# Sequence changes in a minibinder for an ATP-binding domain-containing protein

The target is an ATP-binding domain-containing protein from Betaproteobacteria.

Target sequence: MGQFWTVINNITVLIADALRKADYYAALRRLPLPKPATWLEEGIRANNTVLIDTIQRFKGLESPIVILWGLDTIDLTRSEELLYVGMSRAKSLLIVFGTAATCAAFEGATA

Starting minibinder: MDELIARILKRLPGVDPDDLARLDDSRDGKAIAFIYPDEDDDDLIELRYVPDPGGDRQPKRVFDADDLSDDEFSALFAA

Every structure and outcome here comes from computation, not from measured affinities.

## Pro13 to Glu and Ala31 to Leu

This variant is predicted to bind the target much better. In the binder's first helix, Glu13 keeps proline's contact with target Pro34 and trades target Phe4 for Ile8. Binder position 31 lies on the first strand, which pairs with a target strand through backbone hydrogen bonds. Leucine adds side-chain packing against target Leu93 that alanine lacks. That extra hydrophobic contact may help, but the two changes cannot be credited separately. Both enter the parent sequence, the best design so far, on which later variants are built.

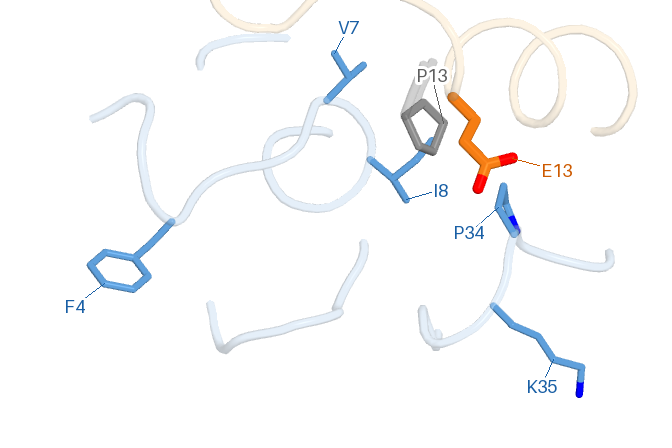
Pro13 to Glu near target Phe4, Ile8 and Pro34, with the old side chain in gray, the new one in orange and target residues in blue. Throughout, dashed lines are the polar contacts of just the one model drawn; the text counts only contacts that most of the models share.

## Phe34 to Ile

The variant's predicted affinity for the target increases. On the same binder strand, isoleucine touches the same target residues as phenylalanine: Val96, Cys103, Phe106 and Glu107. The contacts alone don't explain the gain, though isoleucine branches close to the backbone, a shape that generally suits strands. Ile34 joins the parent sequence.

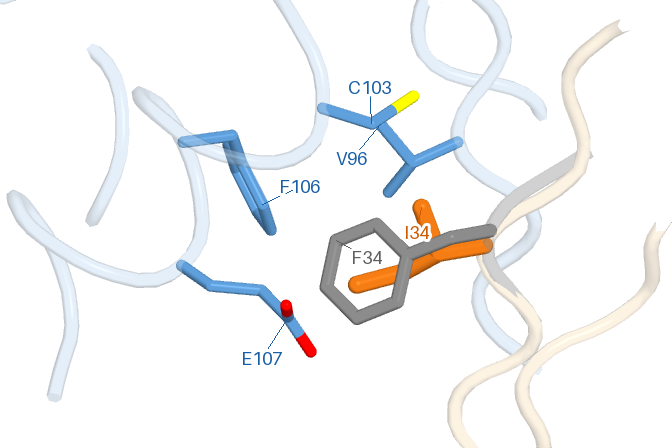
Phe34 to Ile beside target Val96, Cys103, Phe106 and Glu107.

## Leu9 to Ile and Ile35 to Val

What this pair does, basically, is reduce predicted binding. In the first helix, binder residue 9 leaves target Trp39 for Ile11, Leu33 and Ile67. On the strand, Val35 keeps the backbone bond to target Val96 and the contact with Phe97, but the shorter side chain no longer reaches Ile95. Either loss could matter, and neither change is kept.

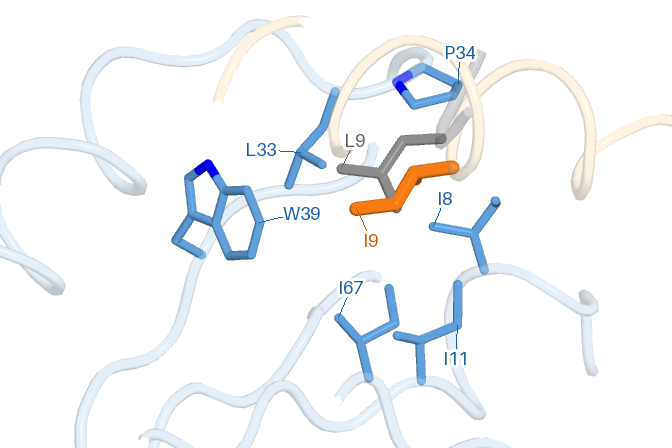
Leu9 to Ile among target Ile11, Leu33, Trp39 and Ile67.

## Glu13 to Asp and Ala33 to Lys

This variant binds much worse in the model. Binder Asp13 still touches target Pro34 and adds Ile8. The larger disruption is on the strand: binder Ala33 makes backbone hydrogen bonds with target Leu94 and Val96, whereas Lys33 only grazes Val96. Binder Leu31 also loses its bond to target Ser92. A long, charged side chain probably fits poorly in this hydrophobic stretch, although it is not tested alone. The parent sequence stands.

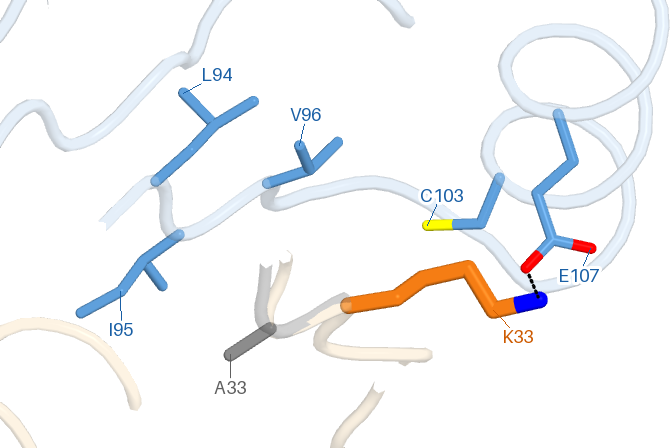
Ala33 to Lys next to target Leu94, Ile95 and Val96.

## Ser26 to Glu and Pro37 to Ile

Predicted affinity is roughly maintained. Binder residue 26 sits in a loop and has no lasting target contact as either serine or glutamate. On the strand, Pro37 only brushes target Gly98 and Ala100, and Ile37 only brushes Ala100. Both positions seem too peripheral to matter much, and the changes are not carried forward.

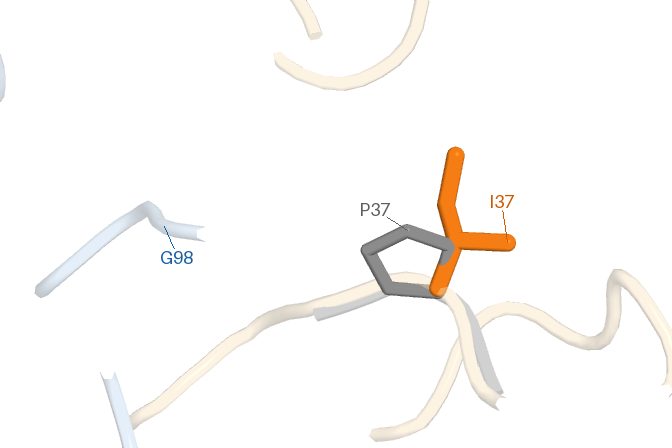
Pro37 to Ile near target Gly98.

## Leu4 to Phe

This change sharply reduces predicted binding. In the binder's first helix, both side chains rest against target Phe97, while farther away binder Lys30 loses a hydrogen bond to the backbone of target Ala90. The contacts don't account for so large a drop. Perhaps the rigid ring crowds a spot where binder Ile5, Ile8 and Ile35 also meet target Phe97. Leu4 stays.

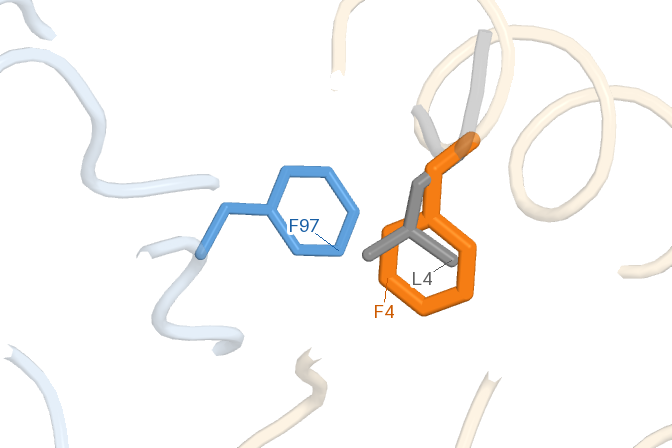
Leu4 to Phe against target Phe97.

## Glu13 to Gln and Leu31 to Trp

This variant is expected to bind the target worse. Binder Gln13 keeps target Pro34 and adds Phe4 and Ile8. Binder Trp31, however, gives up leucine's backbone bonds to target Ser92 and Leu94 and makes only glancing contact with Leu93 and Leu94. Tryptophan may be too bulky for the strands to pair closely, though the lost charge at position 13 could contribute. Both changes are dropped.

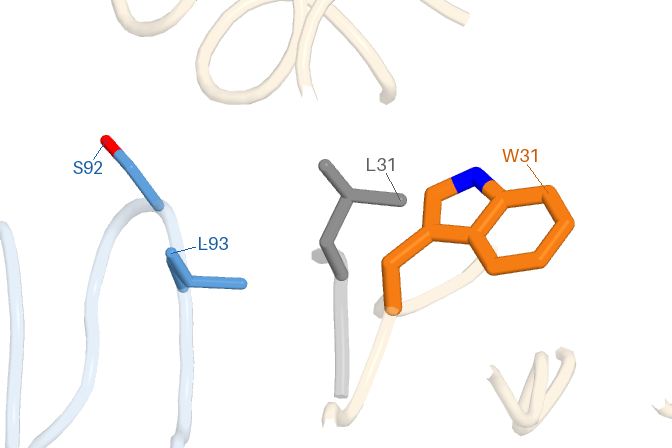
Leu31 to Trp beside target Ser92 and Leu93.

## Lys30 to Leu

The variant's computed affinity is about the same. On the binder strand, Lys30 hydrogen-bonds to the backbone of target Met87 and Ala90. Leucine's side chain cannot do this, but it still touches Ala90 and adds packing on target Ser92, Leu93 and Leu94. The new packing plausibly offsets the lost bonds. The parent sequence keeps Lys30.

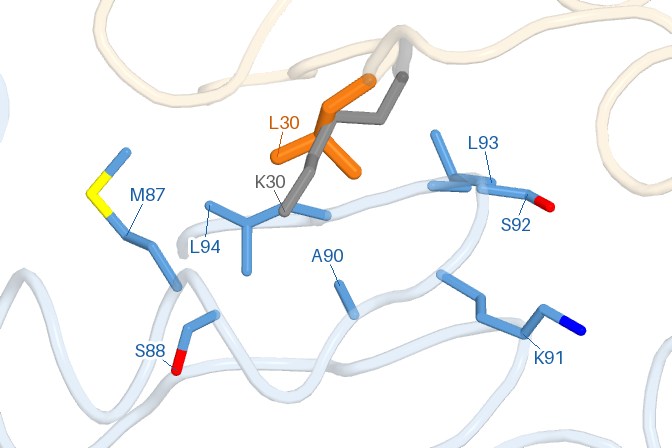
Lys30 to Leu near target Met87, Ala90, Ser92, Leu93 and Leu94.

## Ile5 to Met

What this change does, basically, is leave predicted binding as it was. From the binder's first helix, isoleucine packs against target Leu31, Trp69 and Phe97. Methionine holds those contacts and also reaches target Leu28. This patch appears to accept either hydrophobic shape, and Ile5 is retained.

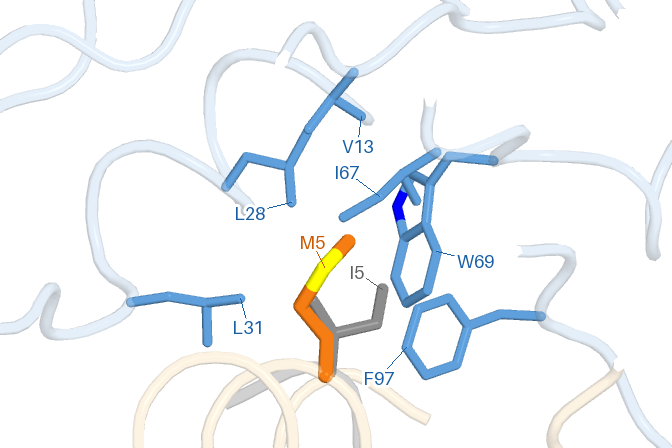
Ile5 to Met among target Leu28, Leu31, Trp69 and Phe97.

## Leu12 to Trp and Lys60 to Trp

This variant is predicted to bind far worse. In the parent sequence, helix residue Leu12 lightly touches target Val7, Ile8, Ile11 and Ile95, and loop residue Lys60 forms a salt bridge with target Glu107. With both tryptophans, the model finds no reliable binding arrangement, so there are no new contacts to interpret. Crowding at position 12 and loss of the salt bridge are both possible causes. Neither change is kept.

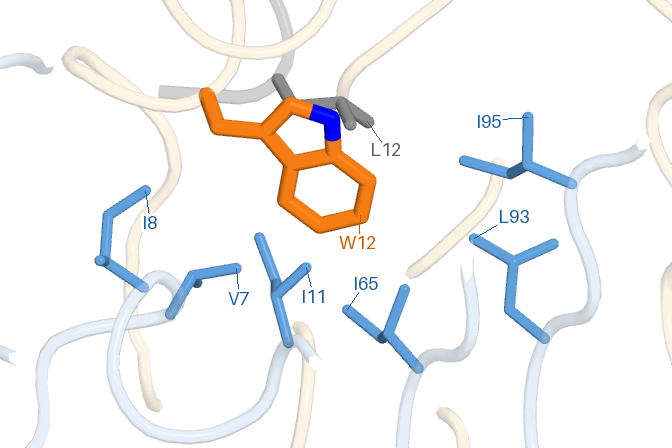
Leu12 to Trp near target Val7, Ile8, Ile11 and Ile95.

## Leu12 to Phe and Glu46 to Asp

Predicted affinity decreases steeply. Binder Phe12 packs against target Val7, Ile11, Leu93 and Ile95, making firmer contact than leucine. On the binder's second strand, Asp46 remains a negative charge close to target Glu107, just like Glu46. The contacts offer no clear explanation. Both variants with an aromatic residue 12 fare badly, which hints at limited room, but each carries a second change. The parent sequence is unchanged.

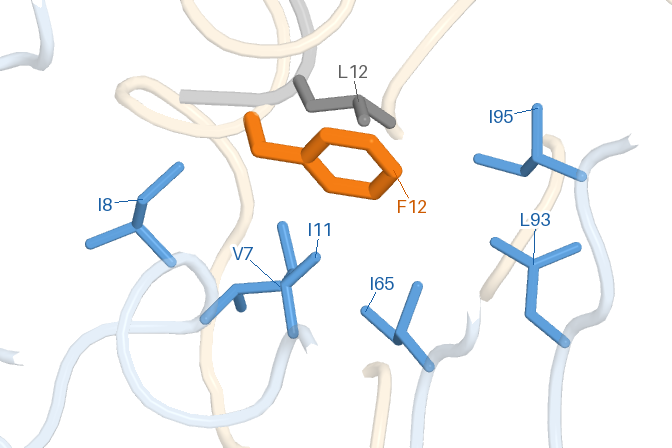
Leu12 to Phe among target Val7, Ile11, Leu93 and Ile95.

## Lys60 to Asn

This change leaves modelled binding about where it was. The binder loop's salt bridge to target Glu107 becomes a hydrogen bond to the same residue. A positive charge therefore seems dispensable here, which shifts suspicion toward Trp12 in the double-tryptophan variant. Lys60 stays.

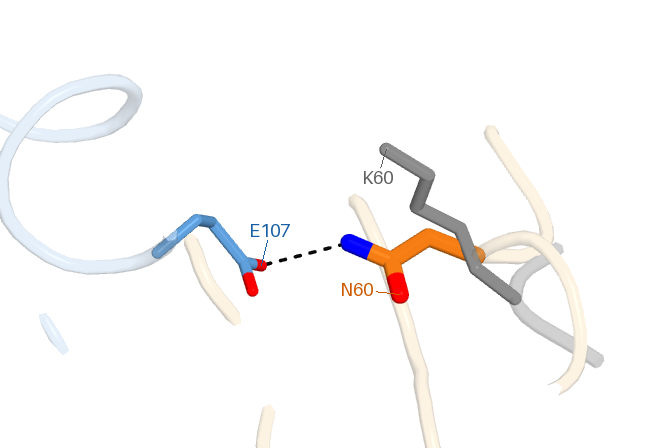
Lys60 to Asn beside target Glu107.

## Met1 to Leu and Asp24 to Glu

This variant is predicted to bind less well. At the binder's N-terminus, leucine touches target Trp69 and Gly98, as methionine does. In the second helix, Glu24 preserves aspartate's salt bridge to target Lys91 and adds packing against it. Binder Lys30 loses its bond to target Ala90, but little else points to a cause. Both changes are discarded.

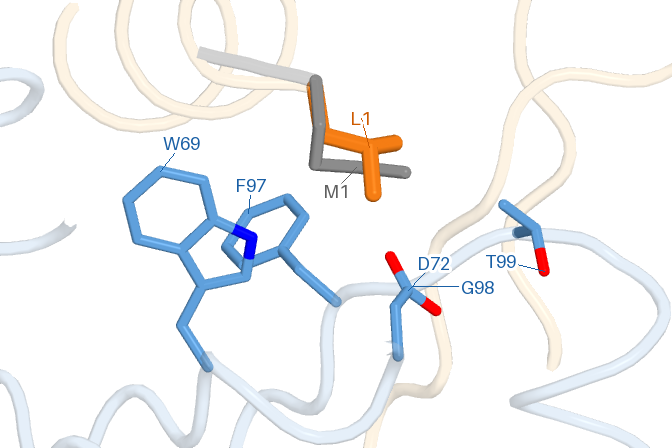
Met1 to Leu near target Trp69, Phe97 and Gly98.

## Ile35 to Val and Phe77 to Tyr

The variant's predicted affinity falls a long way. Binder Val35 again misses target Ile95. In the binder's third helix, Phe77 packs on target Leu93, whereas Tyr77 has no stable target contact, perhaps because its hydroxyl is unwelcome in hydrophobic surroundings. The two packing losses may add up. The parent sequence keeps Ile35 and Phe77.

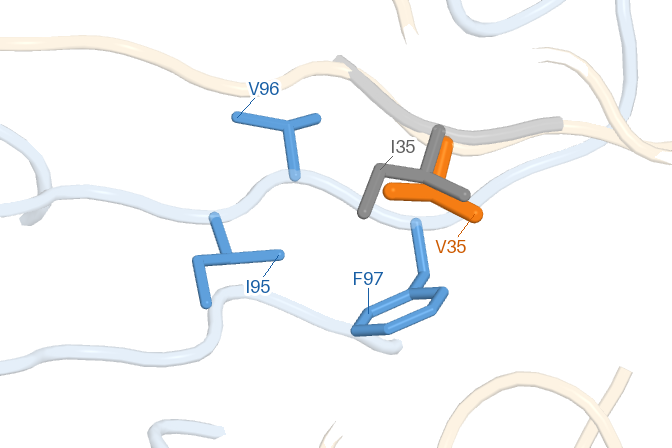
Ile35 to Val beside target Ile95, Val96 and Phe97.

## Leu20 to Ile and Ile32 to Leu

What these swaps do, basically, is boost predicted binding. In the binder's second helix, Ile20 keeps leucine's contact with target Ile65 and its backbone bond to Ser92, but loses Val7. On the strand, binder Leu32 packs on target Leu94, as isoleucine does. No new contact explains the gain, which may reflect a subtly better fit at either position. Both changes enter the parent sequence.

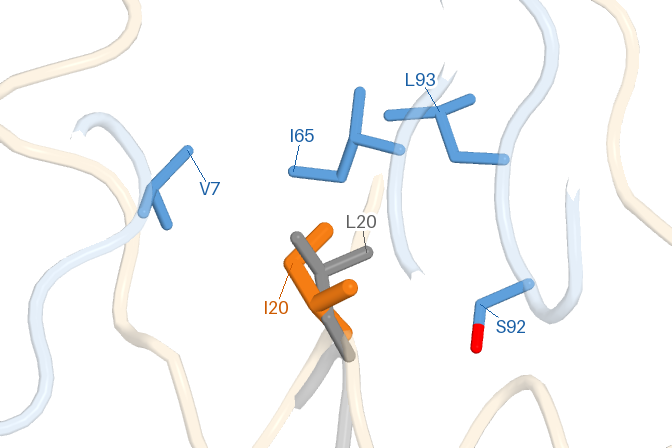
Leu20 to Ile near target Val7, Ile65 and Ser92.

## Asp19 to Gly and Ile35 to Val

This variant binds worse in the prediction. Binder residue 19 has no consistent target contact in either form, though glycine can destabilize the helix it sits in. Binder Val35 gains a backbone bond to target Gly98 but once more loses Ile95. Every variant containing Val35 does worse, which suggests that reaching Ile95 matters, even though valine is never tested alone. Neither change is adopted.

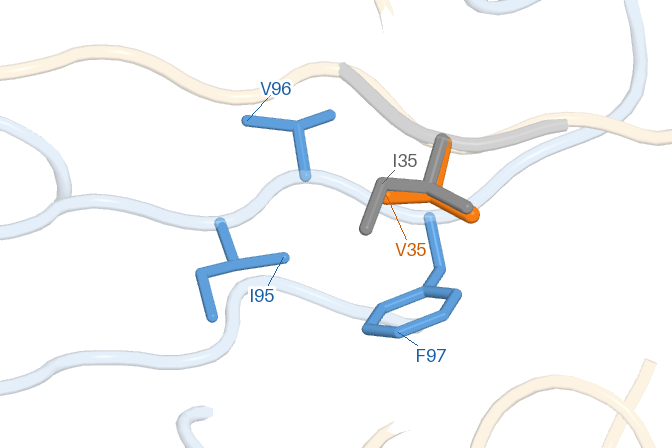
Ile35 to Val with target Ile95, Val96 and Phe97.

## The final design

The best design overall combines Pro13 to Glu, Leu20 to Ile, Ala31 to Leu, Ile32 to Leu and Phe34 to Ile. It is predicted to bind far better than the starting design, with a confidently modelled interface.

Final sequence: MDELIARILKRLEGVDPDDIARLDDSRDGKLLAIIYPDEDDDDLIELRYVPDPGGDRQPKRVFDADDLSDDEFSALFAA

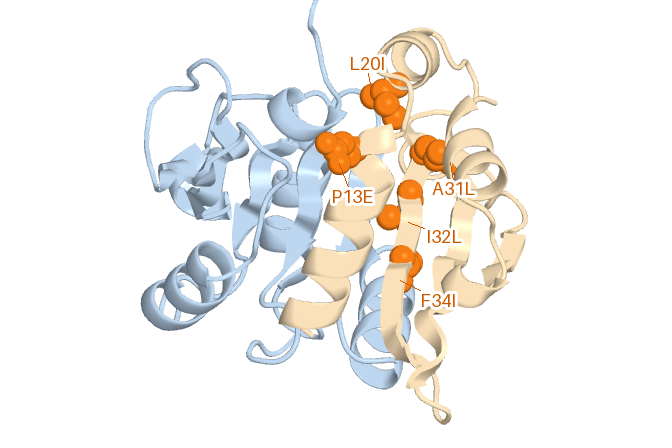
The final complex, with the target in pale blue, the binder in pale orange and side chains that differ from the start as orange spheres.

## What this target wants from a binder

The predictions favor a binder strand whose residues 31, 33 and 35 make backbone bonds with target Ser92, Leu94 and Val96. Its preferred side chains are nonpolar: leucine at 31 and 32, a small alanine at 33, and isoleucine at 34 and 35. Among these, only Ile34 is shown to help on its own.

Around that strand, the predictions favor aliphatic side chains at binder positions 4 and 5 against target Phe97, Leu9 against target Trp39, Ile20 against target Ile65, and Phe77 against target Leu93. At the edges, binder Glu13 touches target Pro34 and binder Asp24 pairs with target Lys91. Binder positions 5, 26, 30, 37 and 60 tolerate the replacements tried.

The clearest thing to avoid is phenylalanine at binder position 4. Paired changes also argue, less directly, against aromatics at 12, tryptophan at 31, lysine at 33, valine at 35 and tyrosine at 77. Overall, the predictions favor closely fitting hydrophobic side chains that leave the strand pairing intact over larger ones that simply touch more of the target.